# Mutating a minibinder against 3-hydroxylacyl-ACP dehydratase

The target is 3-hydroxylacyl-ACP dehydratase from Alphaproteobacteria.

Target sequence: MLDRAGIAARIPHAGAMVLLDTVVASDGTTIHARTDSHRRPDNPLRRDGRLHAIAGSEYGAQAAAVHGPLQAGAHAVAQPGMVVSVRELNWTRARLDDIDGPLDVHATCLLATRQQLAYAFTLAHAGTTLVEGEVGIILS

Starting binder: MSDDDDDDDELLEKAQTESGRRIFSLLIDVVEELEKTSNKKEREEIIRRGRRELRKLFEEHIKKYPDYPPPIFPYLILLR

Predicted starting complex, target first:
């Protein structure tokens, strides 16, 4: 289990832009993270006080970004990378900030090469999927 | 121990927040336009315009903040 400080150390985000609170579990192909950041007033992706479901793509991207360093081992150095695409983005409701309870973010590695990764992701609350999509990552 | 790089983190957060707000506000606008029409040709134009605007925002971020990665991304692919 990895806390927010450990997540921030492994991804290229700082402060309130670190959207994930905990890595609950991970293995060689999957990661499960959890967060309450959709409820935080200082979430920088809010517009007019609301967090739109499309922000779920950033949640998925961060879960994908943190998974790479974790799967490389206990002493792995973070491999630089950048999310460059989002595909197949779908949601069942437009608004996330009013969900009373944590979001579960799951990401699954679909493709891993020396130069690129592709991950499928979901955001869920209490077992119900709210947002799903696919992110593409270029490694440097 | 924990905060030796506070100035860099503040600049990184500022850069990502500025661009993140612009990017996600644009994405919301694109989605709302798409919800107003089922015409395939109109939807393709909305997506094409959205991708063009996202590329502009990404390019502006890289020019203004060359040392700080943006949040997500230069490309918009919305499939419904």
């Amino acid at each position: 289990m990895l806390d927010r400080a450990g997540i921030a150390a492994r991804i290229p985000h700082a402060g309130a832009m670190v959207l994930l609170d905990t890595v609950v579990a991970s293995d060689g192909t999957t990661i499960h993270a959890r967060t309450d950041s959709h409820r935080r007033p200082d979430n920088p992706l809010r517009r007019d006080g609301r967090l739109h479901a499309i922000a779920g793509s950033e949640y998925g991207a961060q879960a994908a970004a943190v998974h790479g360093p974790l799967q490389a081992g206990a002493h792995a150095v973070a491999q630089p990378g950048m999310v460059v695409s989002v595909r197949e983005l779908n949601w069942t409701r437009a608004r996330l900030d009013d969900i009373d309870g944590p979001l579960d973010v799951h990401a699954t590695c679909l493709l891993a090469t020396r130069q690129q990764l592709a991950y499928a992701f979901t955001l869920a609350h209490a077992g119900t999927t709210l947002v799903e999509g696919e992110v593409g990552i270029i490694l440097s | 121990m924990s905060d030796d790089d506070d100035d860099d983190d503040e600049l990184l957060e500022k850069a990502q927040t500025e661009s993140g707000r612009r990017i996600f506000s644009l994405l919301i606008d694109v989605v709302e336009e798409l919800e107003k029409t089922s015409n395939k040709k109109e939807r393709e134009e909305i997506i094409r315009r959205g991708r063009r605007e996202l590329r502009k925002l990404f390019e502006e971020h890289i020019k203004k903040y060359p040392d700080y990665p943006p949040p997500i991304f230069p490309y918009l692919i919305l499939l419904r």

All structures and binding effects here are computed, not measured, and may be mistaken.

## Variant 1: p.Pro71Thr

Binder loop residue Pro71 rests against target Met17. With threonine here, predicted affinity rises, and the variant becomes the incumbent. Thr71 makes a backbone hydrogen bond with target Val83, possibly because removing the proline ring frees the main chain to pair.

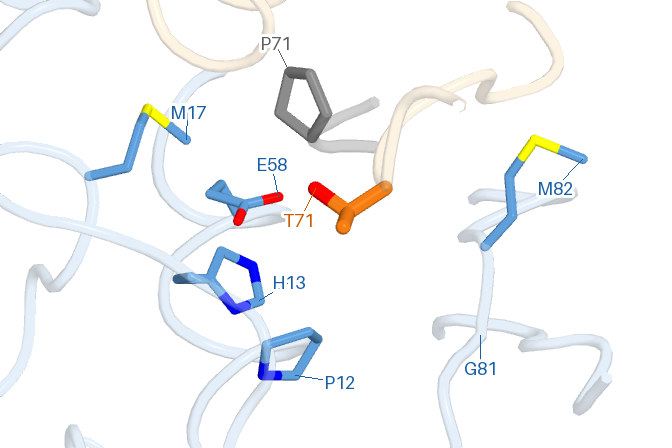
p.Pro71Thr near target Met17 and Met82, with the old side chain gray, the new one orange and target residues blue. Throughout, dashed lines are the polar contacts of just the one model drawn; only those that persist from model to model count as bonds in the text.

## Variant 2: p.Ile77Met

Ile77, on the binder's strand, contacts target Val86. Methionine ranks about the same, so the incumbent stays. Met77 keeps that contact, suggesting that either hydrophobic shape serves.

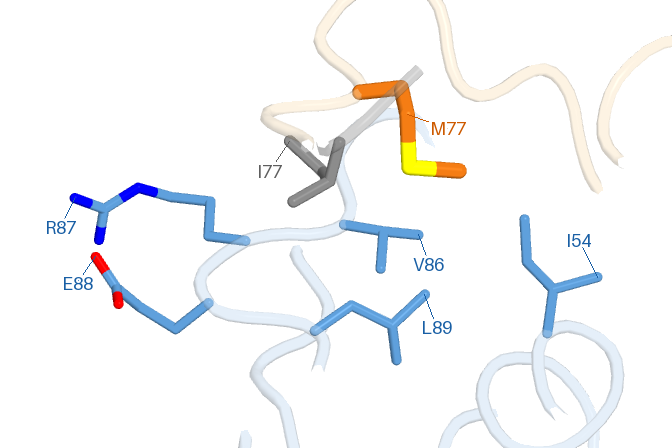
p.Ile77Met beside target Ile54, Val86 and Leu89.

## Variant 3: p.Arg21Ile + p.Ile28Val + p.Leu79Gly

In the binder's first helix, Arg21 grazes target Pro44 and Leu45, and Ile28 meets target Arg47 and His52. On the strand, Leu79 lies against target Trp91. The variant ranks far worse and is dropped.

Ile21 only brushes Pro44, Val28 keeps its partners, and Gly79 has no lasting contact. Binder Ser25 and Glu32 lose a hydrogen bond and a salt bridge, respectively, to Arg47. Stripping away the leucine side chain is a plausible cost, though it is not isolated.

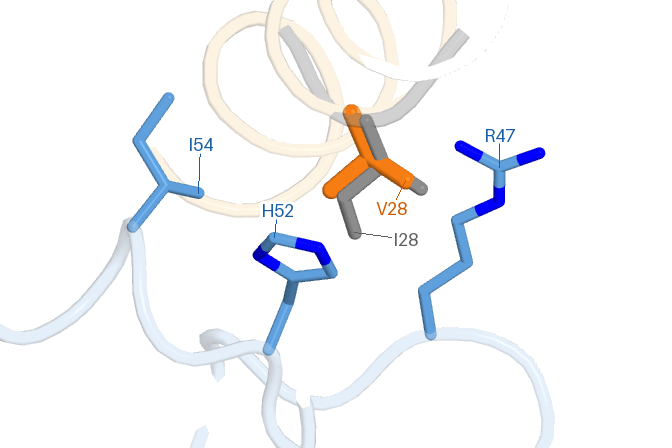
p.Ile28Val with target Arg47, His52 and Ile54.

## Variant 4: p.Asp29Tyr

Asp29, in the binder's first helix, forms a salt bridge with target Arg47. Tyrosine is computed to be unfavorable and is not kept. It hardly reaches the arginine, and a hydrogen bond from binder Ser25 to Arg47 also disappears. The carboxylate probably helps position the arginine for its other partners.

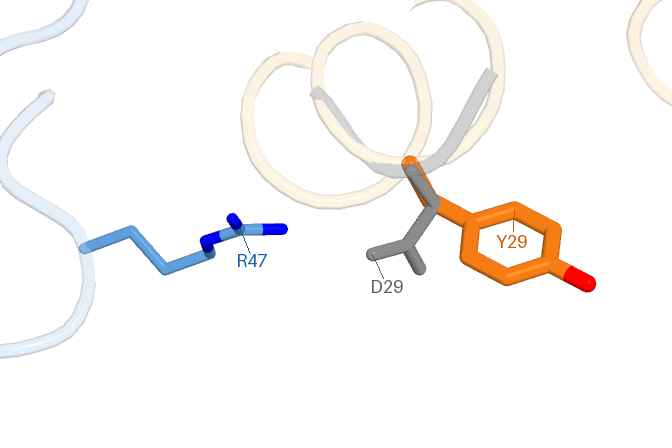
p.Asp29Tyr beside target Arg47.

## Variant 5: p.Asp29Ala + p.Glu32Asp

Binder Asp29 and Glu32, a helical turn apart, both pair with target Arg47. The double mutant is inferior by the score and is discarded. Neither new residue holds a contact, and binder Ser25 loses its backbone bond to Arg47. A new backbone bond between binder Leu76 and target Val84 apparently cannot offset the missing salt bridges.

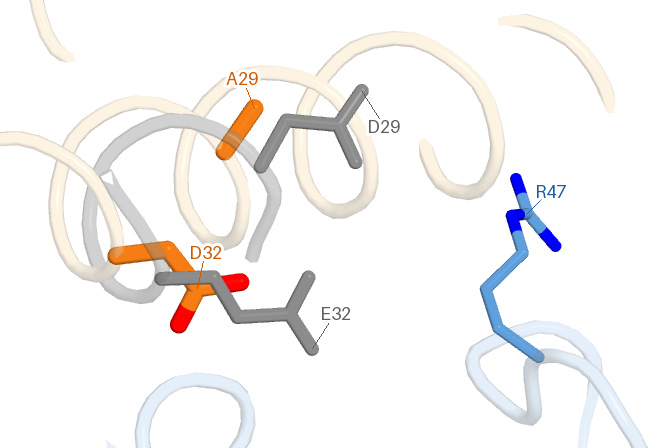
p.Asp29Ala + p.Glu32Asp around target Arg47.

## Variant 6: p.Glu13Arg + p.Arg21Gln + p.Phe73Val

Binder helix residue Glu13 touches target Ala14 and Gly15 and hydrogen-bonds to the Ala16 backbone, while Arg21 skims target Pro44 and Leu45. Binder loop residue Phe73 contacts target Met82 and pairs with the Val83 backbone. Predicted affinity falls, and the incumbent stands.

Gln21 settles against Pro44, but Arg13 keeps only Ala14, and Val73 merely grazes Val83. Either loss could account for the decline.

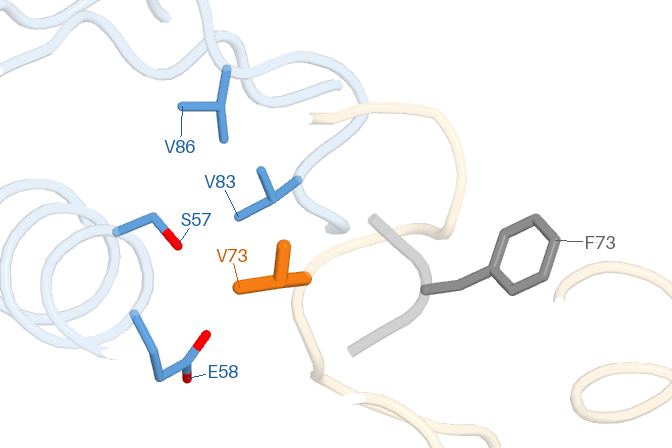
p.Phe73Val near target Glu58 and Val83, with the old binder laid onto the new pose.

## Variant 7: p.Arg21Ile + p.Tyr75Thr

Binder Arg21 lightly contacts target Pro44 and Leu45, and loop residue Tyr75 shares a backbone bond with target Val84. The pair is disfavored by the calculation and set aside. Ile21 brushes Pro44, while Thr75 keeps the backbone bond and adds another hydrogen bond to Val84. These contacts do not explain the result.

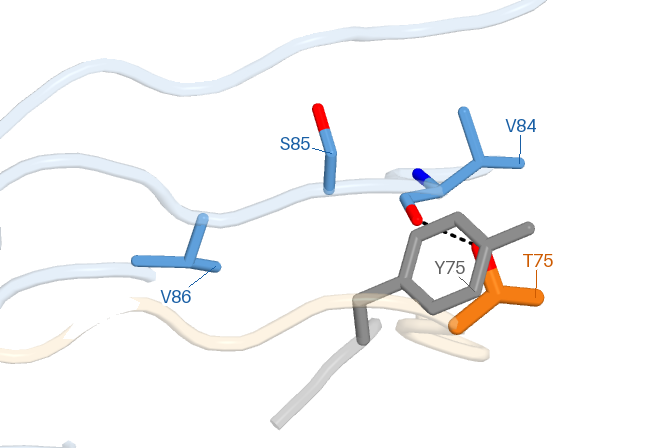
p.Tyr75Thr alongside target Val84, Ser85 and Val86.

## Variant 8: p.Glu13His + p.Thr17Ser

On the binder's first helix, Glu13 engages the target loop from Ala14 to Ala16, and Thr17 touches target Met17 and Pro44. Predicted affinity is essentially unchanged, and neither mutation is kept. His13 covers the same loop without the hydrogen bond, and Ser17 retains only Pro44. The bond to Ala16 thus seems dispensable.

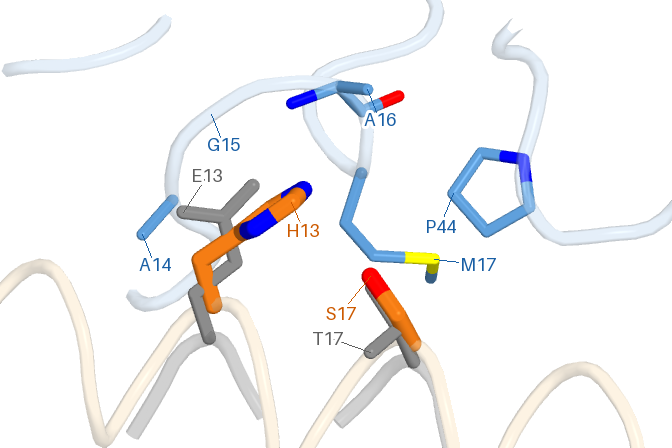
p.Glu13His + p.Thr17Ser by target Ala14 through Met17 and Pro44.

## Variant 9: p.Gly20Ala + p.Leu76Glu

Binder helix residue Gly20 scarcely reaches target Leu45, and strand residue Leu76 has no consistent partner. The variant ranks better and becomes the incumbent.

Ala20 contacts target Met17, which binder Gln16 releases. Glu76 pairs with the backbone of target Val84 and Val86, lies against Ser85 and forms a salt bridge with Arg87. Binder Ile77 also gains target Ile54. Closer strand pairing is a likely benefit, but alanine's added methyl group and helix preference may contribute too.

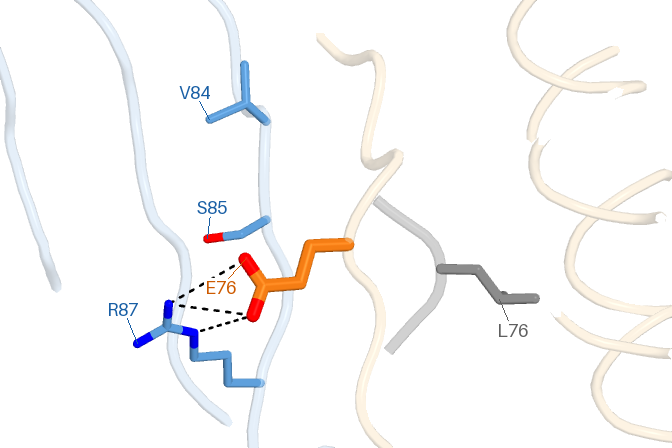
p.Leu76Glu near target Val84, Ser85 and Arg87, with the old binder laid onto the new pose.

## Variant 10: p.Pro74Val + p.Ile77Leu + p.Leu78Glu

Binder loop residue Pro74 skims target Val83 through Val86, and Ile77 touches target Ile54. Binder Leu78 lies against target Arg87 and makes backbone bonds with Val86, Glu88 and Leu89. The combination is superior by the score and is carried forward.

Val74 fits against target Ser85 and Val86, and Leu77 reaches both Ile54 and Val86. Glu78 preserves the backbone bonds and adds a salt bridge to Arg87, despite the like charge of nearby Glu88. Binder Gln16 regains target Met17, although binder Thr71 and Ile72 lose some packing. Charge pairing and a closer fit along the strand may both help.

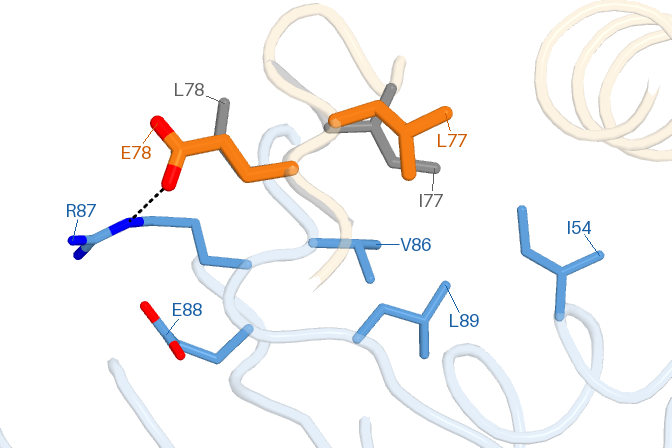
p.Ile77Leu + p.Leu78Glu with target Ile54 and Val86 through Leu89.

## Variant 11: p.Ile28Val + p.Leu77Asn + p.Leu79Tyr

Binder Ile28 contacts target Arg47 and His52. On the strand, Leu77 meets target Ile54 and Val86, and Leu79 meets target Leu89 and Trp91. The set is computed to be unfavorable and is dropped.

Val28 keeps its partners, but Asn77 only grazes Val86, and Tyr79 loses Trp91. The salt bridge from binder Arg80 to target Glu132 also goes. A polar amide and a bulky phenol probably suit this hydrophobic surface less well than leucines.

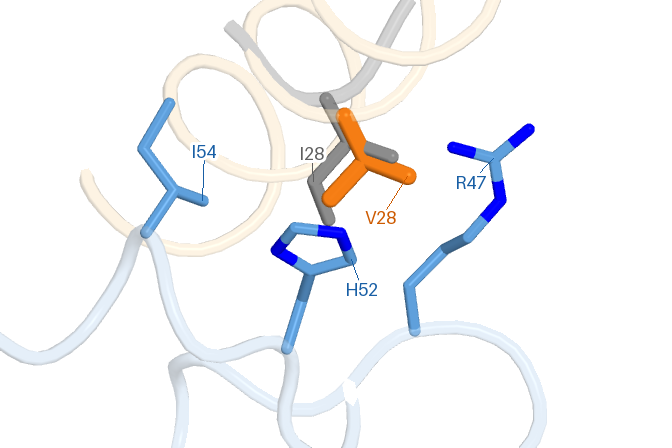
p.Ile28Val near target Arg47, His52 and Ile54.

## Variant 12: p.Glu78Phe

Binder Glu78 pairs with the target backbone and forms a salt bridge with target Arg87. With phenylalanine, predicted affinity falls, so glutamate stays. Phe78 keeps the backbone bonds and still touches Arg87 but cannot balance its charge, and binder Val74 and Glu76 lose some packing. This single mutation suggests that charge matters more here than bulk.

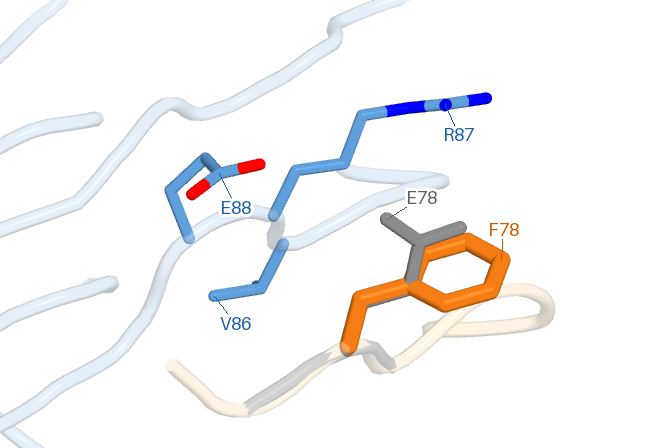
p.Glu78Phe beside target Val86, Arg87 and Glu88.

## Variant 13: p.Glu35Asp + p.Leu79Met

Binder helix residue Glu35 brushes target Trp91, while Leu79 rests on target Leu89 and Trp91. The variant ranks level with the incumbent, which stays. Both replacements preserve these contacts. Elsewhere, binder Arg80 gains a salt bridge with target Glu88, and Leu77 loses target Ile54. Flexible, nonpolar methionine appears an adequate substitute for leucine.

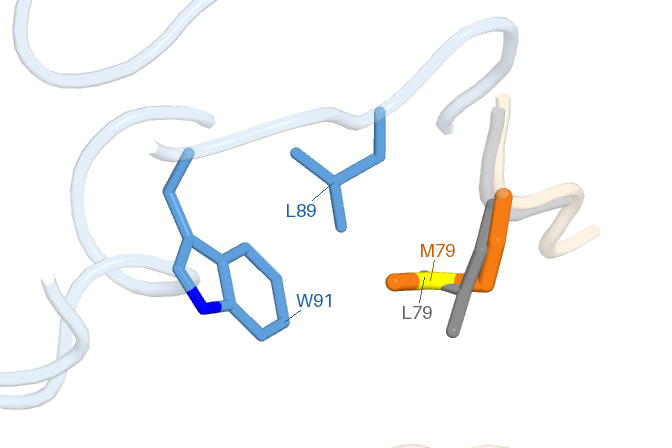
p.Leu79Met with target Leu89 and Trp91.

## Variant 14: p.Ile28Met + p.Phe73Met + p.Leu79Ala

Binder Ile28 touches target Arg47 and His52, Phe73 engages target Met82 and Val83, and Leu79 covers target Leu89 and Trp91. Predicted affinity falls sharply, and the variant is discarded.

Both methionines retain the old contacts, but Ala79 only skims Leu89, and binder Val74 and Leu77 lose packing. As in variant 3, a small residue at 79 accompanies a large drop. That suggests an anchoring role, although both variants also alter position 28.

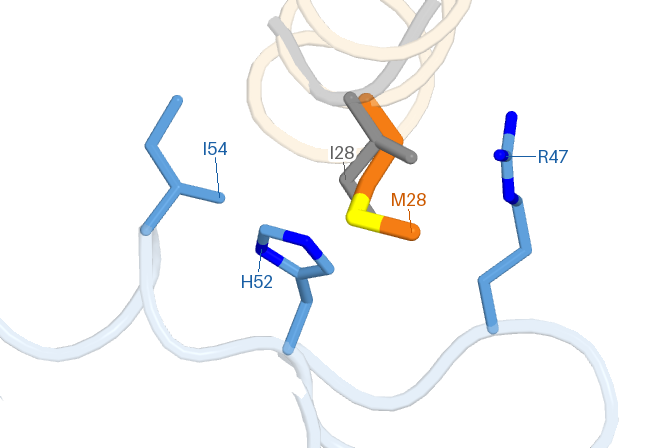
p.Ile28Met among target Arg47, His52 and Ile54.

## Variant 15: p.Leu77Phe + p.Glu78Tyr

Binder Leu77 sits against target Ile54 and Val86, and Glu78 pairs with target Arg87. The aromatic pair ranks worse and is not adopted. Phe77 additionally reaches target Leu89, while Tyr78 keeps the backbone bonds but lacks the salt bridge. The resemblance to variant 12 points to the lost charge, leaving the effect of Phe77 unresolved.

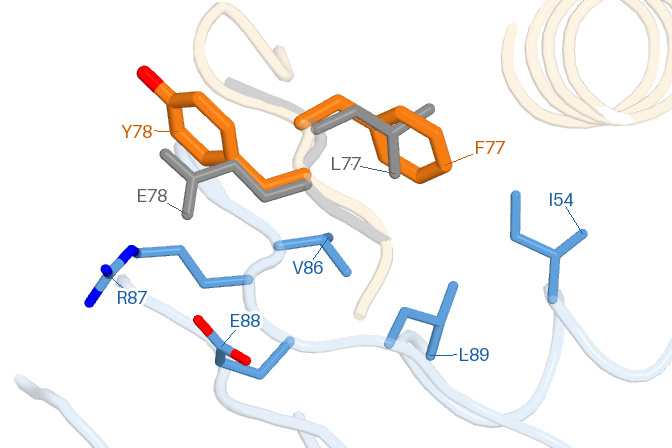
p.Leu77Phe + p.Glu78Tyr near target Ile54, Val86, Arg87 and Leu89.

## Variant 16: p.Glu35Lys

Binder Glu35 makes marginal contact with target Trp91. The charge reversal is computed to be about neutral, and the incumbent stays. Lys35 lies against Trp91, and binder Glu32 trades its salt bridge with target Arg47 for a hydrogen bond to His52. Binder Glu76 loses its bridge to target Arg87, and Leu77 leaves target Ile54. Gains and losses may cancel, or these contacts may matter little.

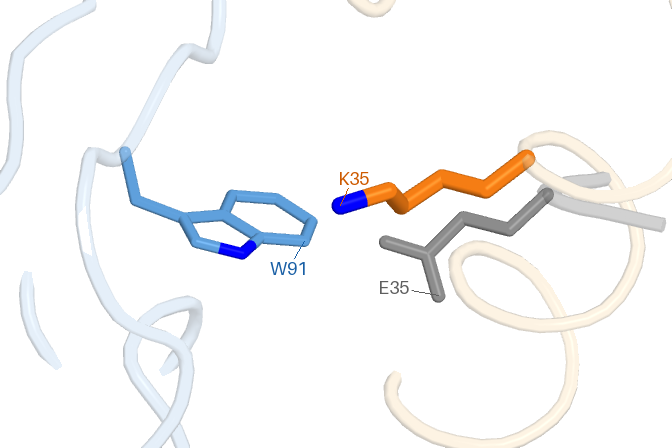
p.Glu35Lys next to target Trp91.

## The final design and what the predictions favor

The best design is variant 10, which ranks far better than the start and has a confidently predicted interface. It carries p.Gly20Ala + p.Pro71Thr + p.Pro74Val + p.Leu76Glu + p.Ile77Leu + p.Leu78Glu.

Final binder: MSDDDDDDDELLEKAQTESARRIFSLLIDVVEELEKTSNKKEREEIIRRGRRELRKLFEEHIKKYPDYPPTIFVYELELR

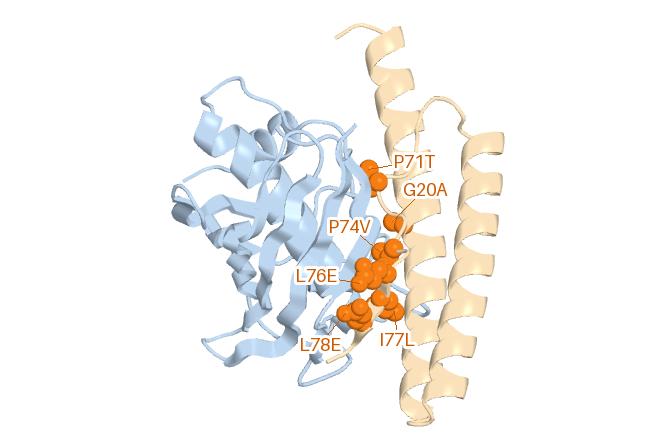
The final complex, with the target pale blue, the binder pale orange and side chains that differ from the start as orange spheres.

The predictions favor a binder loop and strand that pair with the target backbone from Val83 to Leu89, with threonine rather than proline at binder position 71. Along the strand, side chains alternate. Glutamates at 76 and 78 face target Arg87, with firmer evidence for 78. Medium-sized hydrophobic residues at 77 and 79 cover target Ile54, Val86, Leu89 and Trp91, and methionine appears tolerated at either.

On the binder's first helix, the calculation favors Asp29 opposite target Arg47, supported by Ser25 and Glu32. Binder Ala20, Phe24 and Phe73 supply further nonpolar contacts, though none is tested alone, and position 35 seems permissive.

The changes to avoid, by these predictions, are removing the acid at binder position 29 or 78 and, judging from combined mutations only, shrinking the side chain at 79 or making 77 polar.